The target was a carrier domain-containing protein from an unclassified Marinomonas, possibly just one domain of it.

Target sequence: MSNYAASIPENKLALRSCLLSLLQGVNDLDEQENLVYYGLGSLQIMNLSIYWRNAGLAVNFIDLVKTPTLAAWWQLIEEKH

Starting antibody Fv, with VH and VL each numbered sequentially: VH: EVQLVESGGGLVQPGGSLRLSCAASGFDLSNSLLHWVRQAPGKGLEWVGLIFPEEGGTIYDPKFQDRATISADNSKNTAYLQMNSLRAEDTAVYYCARPGEYDFLYWGQGTLVTVSS VL: DIQMTQSPSSLSASVGDRVTITCRASRDVKYNLNWYQQKPGKAPKVLIYYAKYLEEGVPSRFSGSGSGTDYTLTISSLQPEDFATYYCLQDNVTSLTFGQGTKVEIK

All structures and binding effects described here were predicted by computation, not measured in experiments.

## Mutant 1: VH P99E and D103G

Swapping in VH P99E and D103G, both in CDR-H3, sharply reduced predicted binding. The proline had rested against target L43, while the aspartate had touched target G41 and hydrogen-bonded to S42. The model could not place the mutant reliably, so neither swap could be singled out. The starting design remained the current lead.

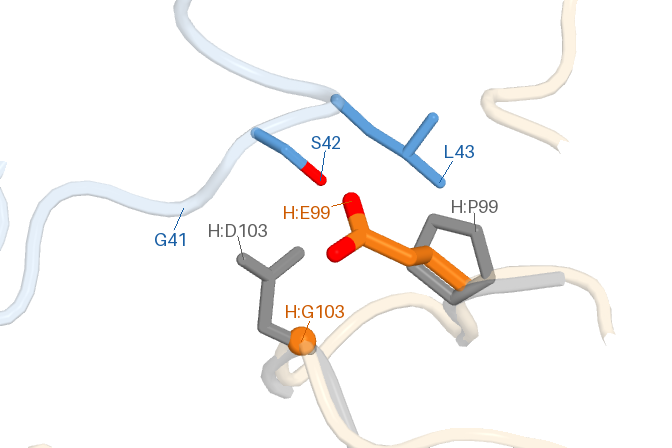
VH P99E and D103G overlaid on the earlier pose near target G41, S42 and L43, with old side chains gray, new ones orange and target residues blue. Only one of the repeated predictions is pictured each time, with dashes for its possible hydrogen bonds; the text follows the consensus of the predictions, so the two can differ.

## Mutant 2: VH D103G and VL N92G

Pairing VH D103G with VL N92G in CDR-L3 was predicted to impair binding. The two glycines gave up hydrogen bonds to target S42 and Y37, and only grazed L43 and V36 in a different binding pose. Lost anchors or looser loops may have been responsible.

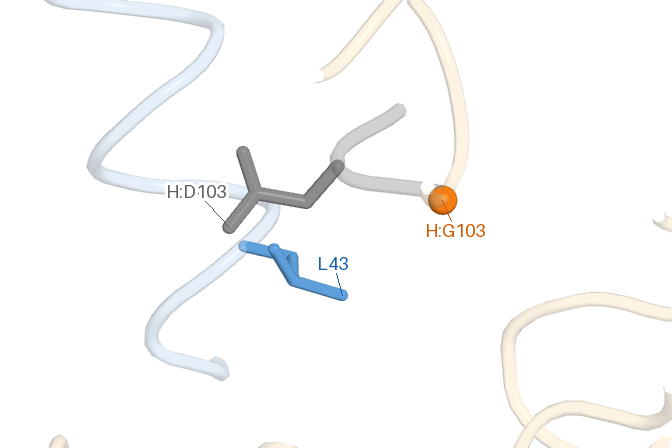
VH D103G near target L43, with the old binder overlaid on the new pose.

## Mutant 3: VH N31R and F52L

With VH N31R in CDR-H1 and F52L in CDR-H2, the antibody was less likely to bind, by the model. The arginine reached target I50, where the asparagine had only brushed M46. Leucine kept the phenylalanine's contacts with target M46 and F61, but VH I59 lost its hold on target I62.

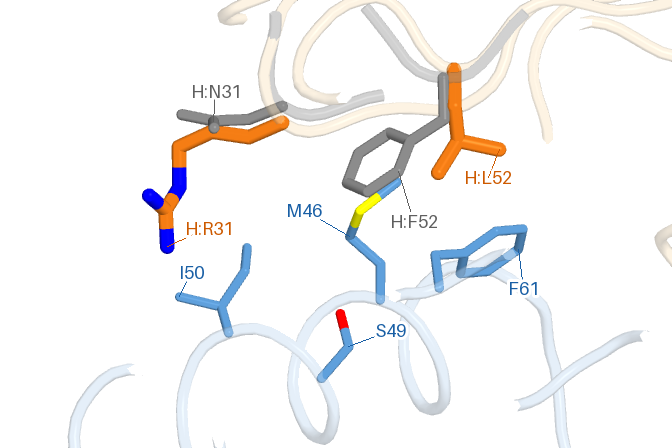
VH N31R and F52L beside target M46, I50 and F61.

## Mutant 4: VH E55L and D103H

VH E55L in CDR-H2, together with D103H, greatly reduced predicted binding. The glutamate had formed a salt bridge with target R53 and hydrogen bonds to the backbone of F61 and I62. Both swaps thus removed acids that gripped the target's backbone, which may explain why no dependable pose emerged.

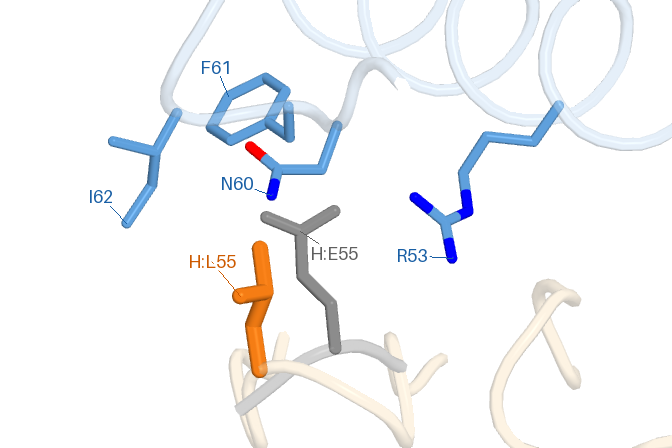
VH E55L with target R53, N60, F61 and I62.

## Mutant 5: VH I59L and VL V93R

The combination of VH I59L in CDR-H2 and VL V93R in CDR-L3 was predicted to impair binding severely. The isoleucine had lain against target I62, and the valine against S42, F61 and V65. A long, charged arginine could be awkward on that largely nonpolar patch, but the mutant's pose was uncertain and neither swap was tested alone.

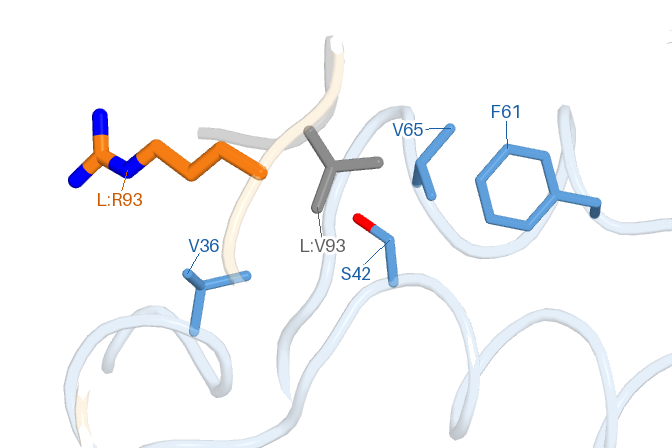
VL V93R among target V36, S42, F61 and V65.

## Mutant 6: VL K30L

VL K30L in CDR-L1 improved predicted binding, and this mutant became the current lead. Leucine touched target E33 and Y37 just as lysine had, while VH L33 gained contact with target L43. The lysine had made no salt bridge with target E33, so leucine perhaps offered similar packing without the cost of partly burying a charge.

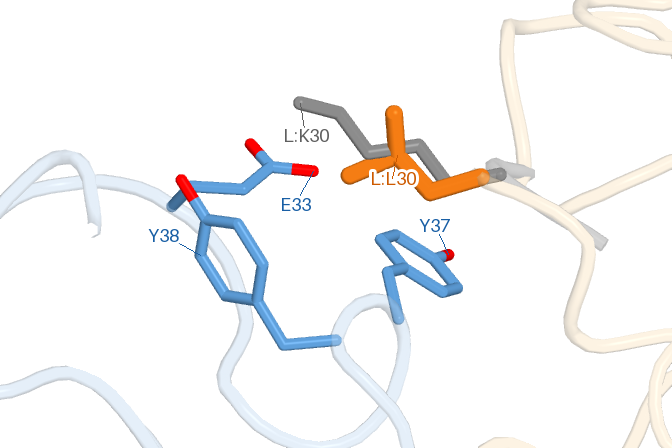
VL K30L beside target E33, Y37 and Y38.

## Mutant 7: VH G100V and VL N32K

Adding VH G100V in CDR-H3 and VL N32K in CDR-L1 made binding more likely, by the model, and both were carried forward. The valine, like the glycine, only skimmed target L43. The lysine lay against target G39, whereas the asparagine had met V36 and Y37.

Nearby, VL L30 picked up target Y38, and VL V93 traded target F61 for V36 and G41. VL Y50 left target G39, and VL N92 lost its hydrogen bond to target Y37. The gain may have come from this broader resettling.

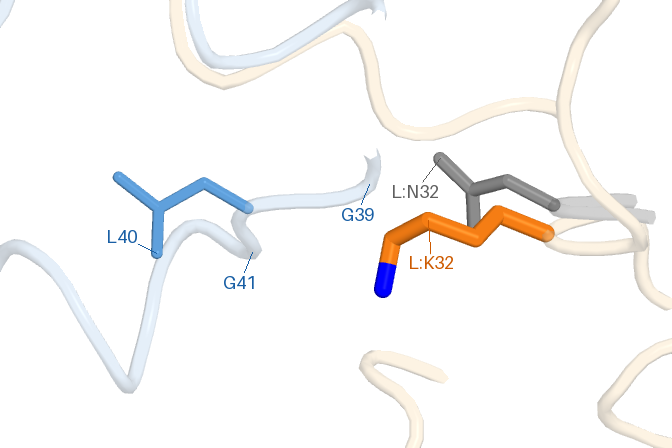
VL N32K near target G39, L40 and G41, with the old binder overlaid on the new pose.

## Mutant 8: VH D103G and VL V93S

When VH D103G was combined with VL V93S, predicted binding was reduced. The glycine lost the aspartate's hydrogen bonds to target S42. Serine bonded to the backbone of target L40 and S42, but gave up the valine's packing with V36, G41, I45 and V65. The new polar contacts apparently did not cover the losses.

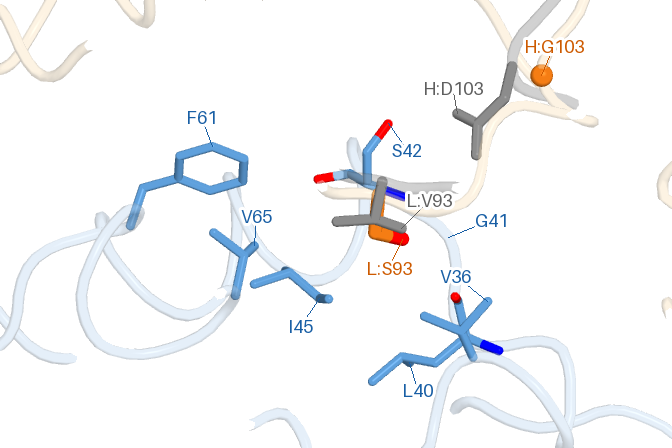
VL V93S and VH D103G with target V36, L40, G41, S42, I45 and V65.

## Mutant 9: VH E54Y and E55D

The neighboring CDR-H2 swaps VH E54Y and E55D were predicted to improve binding, and both joined the current lead. Each glutamate had formed a salt bridge with target R53. The tyrosine instead lay against target I50 and R53 and hydrogen-bonded to N54. The shorter aspartate kept contact with target N60 and the backbone bond to F61.

Elsewhere, VL K32 gained a hydrogen bond to the backbone of target G39, and VH L33 left target L43. Exposed salt bridges often contribute little, so aromatic packing along the helix was plausibly a good trade.

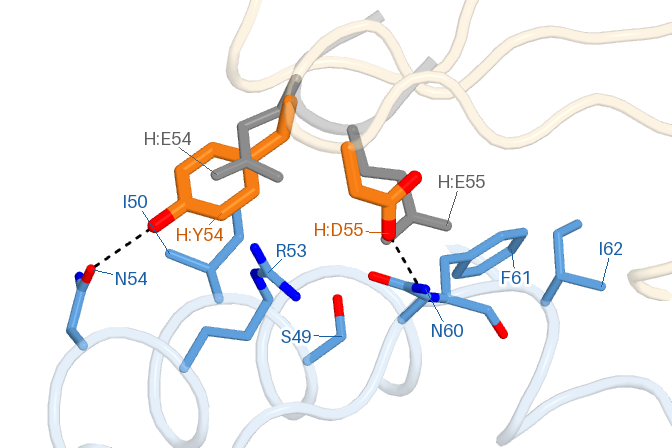
VH E54Y and E55D beside target I50, R53, N54, N60 and F61.

## Mutant 10: VL L96F

VL L96F in CDR-L3 left the antibody far less likely to bind, by the model. The leucine had made no consistent target contact, and phenylalanine only grazed S42. Despite new contacts with target Y37 and L43, both VH D103 and VL K32 lost hydrogen bonds to the target's backbone. The larger ring may have disturbed how the surrounding loops sat.

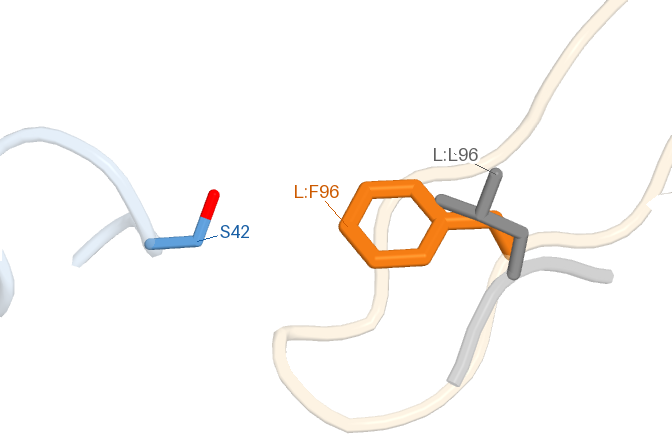
VL L96F near target S42.

## Mutant 11: VH F52L and VL N92L

With VH F52L and VL N92L, predicted binding fell steeply. The VL leucine met target V36 and G39 and bonded to S42 through its own backbone, where asparagine had only brushed V36. But the pose shifted: the VH leucine lost the ring's close fit with target M46, I50 and F61, and VH L33 and Y54 also lost contacts. Gains on one side seemed to come at the other's expense.

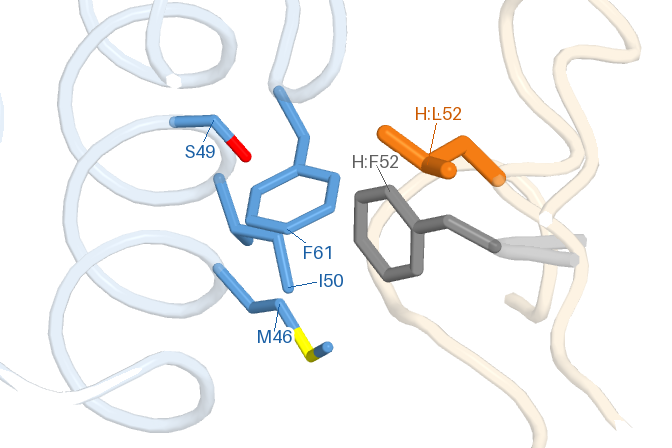
VH F52L with target M46, S49, I50 and F61.

## Mutant 12: VL Y53S

VL Y53S in CDR-L2 left predicted binding essentially unchanged. Neither tyrosine nor serine engaged the target consistently, as expected of a position outside the interface. The current lead kept its tyrosine.

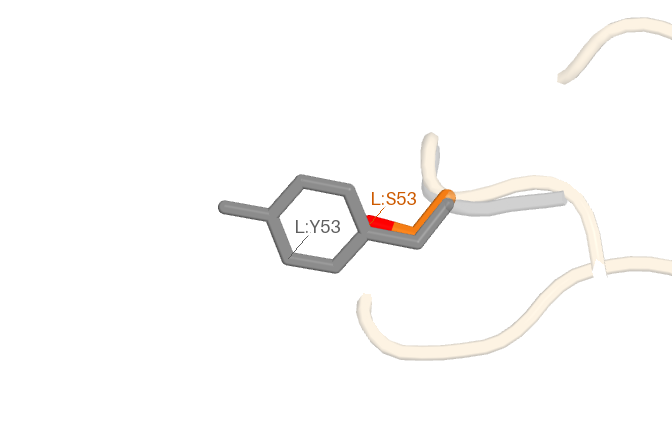
VL Y53S, with no target residue close enough to draw.

## Mutant 13: VH F52L

On its own, VH F52L made little difference to predicted binding and was not kept. Leucine lost target I50 but still covered M46 and F61, so a smaller hydrophobic side chain seemed sufficient. This suggested that the declines in mutants 3 and 11 involved the partner swaps, although mutant 3 came from an earlier lead.

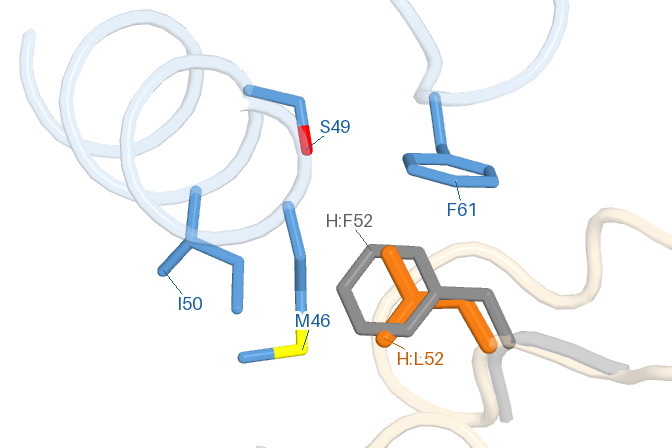
VH F52L beside target M46, S49, I50 and F61.

## Mutant 14: VL K32H and Y50Q

VL K32H, joined by Y50Q in CDR-L2, was predicted to impair binding heavily. The lysine had touched target G39 and bonded to its backbone, while the tyrosine no longer had a stable target contact. Histidine may have been too short, or the tyrosine may have supported nearby loops. Without a reliable pose, the cause stayed open.

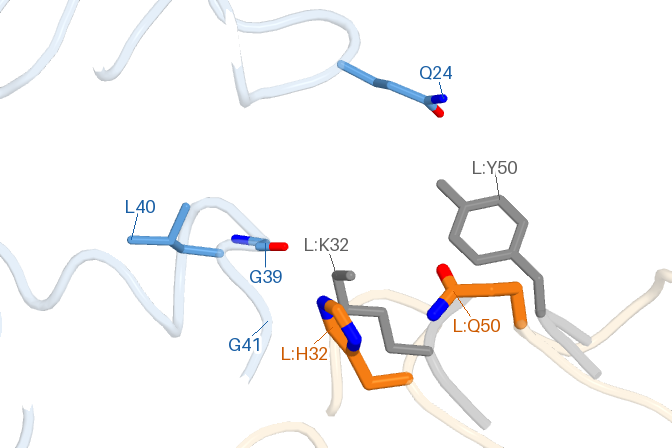
VL K32H and Y50Q overlaid on the earlier pose near target Q24, G39, L40 and G41.

## Mutant 15: VH T58A

After VH T58A in CDR-H2, the antibody was about as likely to bind as before, by the model. Threonine and alanine each made only glancing contact with target I62, so little seemed at stake. The swap was not carried forward.

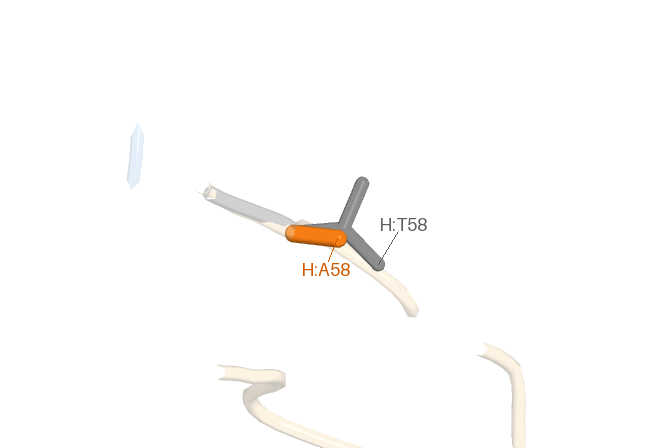
VH T58A, with no target residue near enough to be shown.

## Mutant 16: VL N92L and L96F

Together, VL N92L and L96F strongly reduced predicted binding. The new leucine pressed against target V36 and G39, and the phenylalanine again skimmed S42. Meanwhile, VL D91 lost its hydrogen bond to target S42, and VL V93 came away from target V36 and G41. The added nonpolar bulk may have displaced these CDR-L3 neighbors.

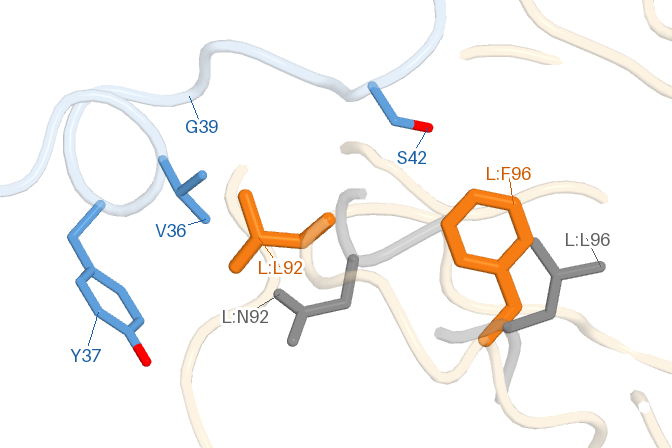
VL N92L and L96F near target V36, Y37, G39 and S42, with the old binder overlaid on the new pose.

## Mutant 17: VH D103G

Tested alone, VH D103G left predicted binding about the same, and the current lead stood. The aspartate had touched target G41 and hydrogen-bonded to S42 and the backbone of L43, and glycine replaced none of this. The contacts did not explain the tolerance. The result cautioned against blaming this swap alone for mutants 1, 2 and 8, though those were built on earlier leads.

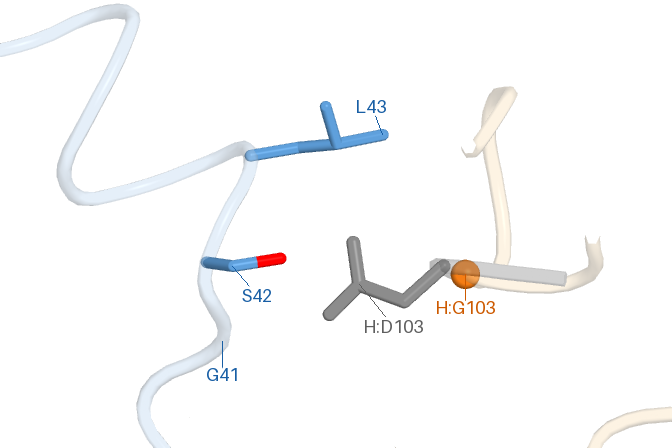
VH D103G beside target G41, S42 and L43.

## Mutant 18: VL N92L

VL N92L by itself made binding much less likely, by the model. Leucine again gained packing with target V36 and G39 and backbone-mediated bonds to S42, and the pose moved. New VH contacts formed, but VH L33, F52 and Y54 lost target S42, M46 and I50, respectively. All three mutants carrying this swap fared badly, suggesting that leucine's local contacts came at the cost of the wider fit.

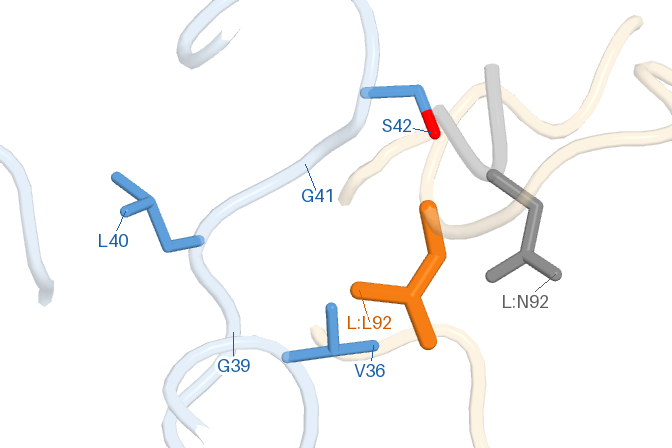
VL N92L near target V36, G39 and S42, with the old binder overlaid on the new pose.

## The final design

The best design was mutant 9, which carried VH E54Y, E55D and G100V with VL K30L and N32K. Its predicted binding was greatly improved over the start, and its interface was modelled with confidence.

Final sequence: VH: EVQLVESGGGLVQPGGSLRLSCAASGFDLSNSLLHWVRQAPGKGLEWVGLIFPYDGGTIYDPKFQDRATISADNSKNTAYLQMNSLRAEDTAVYYCARPVEYDFLYWGQGTLVTVSS VL: DIQMTQSPSSLSASVGDRVTITCRASRDVLYKLNWYQQKPGKAPKVLIYYAKYLEEGVPSRFSGSGSGTDYTLTISSLQPEDFATYYCLQDNVTSLTFGQGTKVEIK

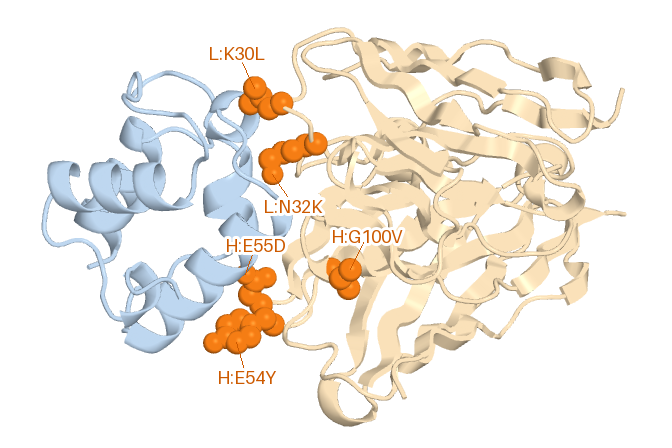
The whole final complex, with the target pale blue, the binder pale orange and side chains that differ from the start as orange spheres.

## What the predictions favored

Along the target's M46, I50, F61 and I62, the predictions favored hydrophobic cover, supplied by VH L33, F52 and I59. Leucine served about as well as phenylalanine at VH 52. Near target R53, N54 and N60, they preferred a tyrosine at VH 54 paired with a backbone-binding aspartate at VH 55 over two salt-bridging glutamates.

Around the target's V36 to L43 stretch, the favored arrangement had leucine at VL 30 against target Y38 and lysine at VL 32 reaching the backbone of target G39. That lysine arrived with VH G100V, so their contributions were not separated. A compact, nonpolar valine at VL 93 sat among target V36, I45 and V65, and VH P99 covered target L43. VL D91 and VH D103 both hydrogen-bonded to target S42, though the VH aspartate was dispensable in the final design.

The clearest things to avoid were leucine at VL 92 and phenylalanine at VL 96, each enough alone to cut predicted binding sharply. Arginine or serine at VL 93 and the VL K32H and Y50Q combination were also disfavored, on the evidence of paired swaps only. Overall, the predictions favored side chains that let VH and VL sit well together over those that added local contacts while unseating the rest of the interface.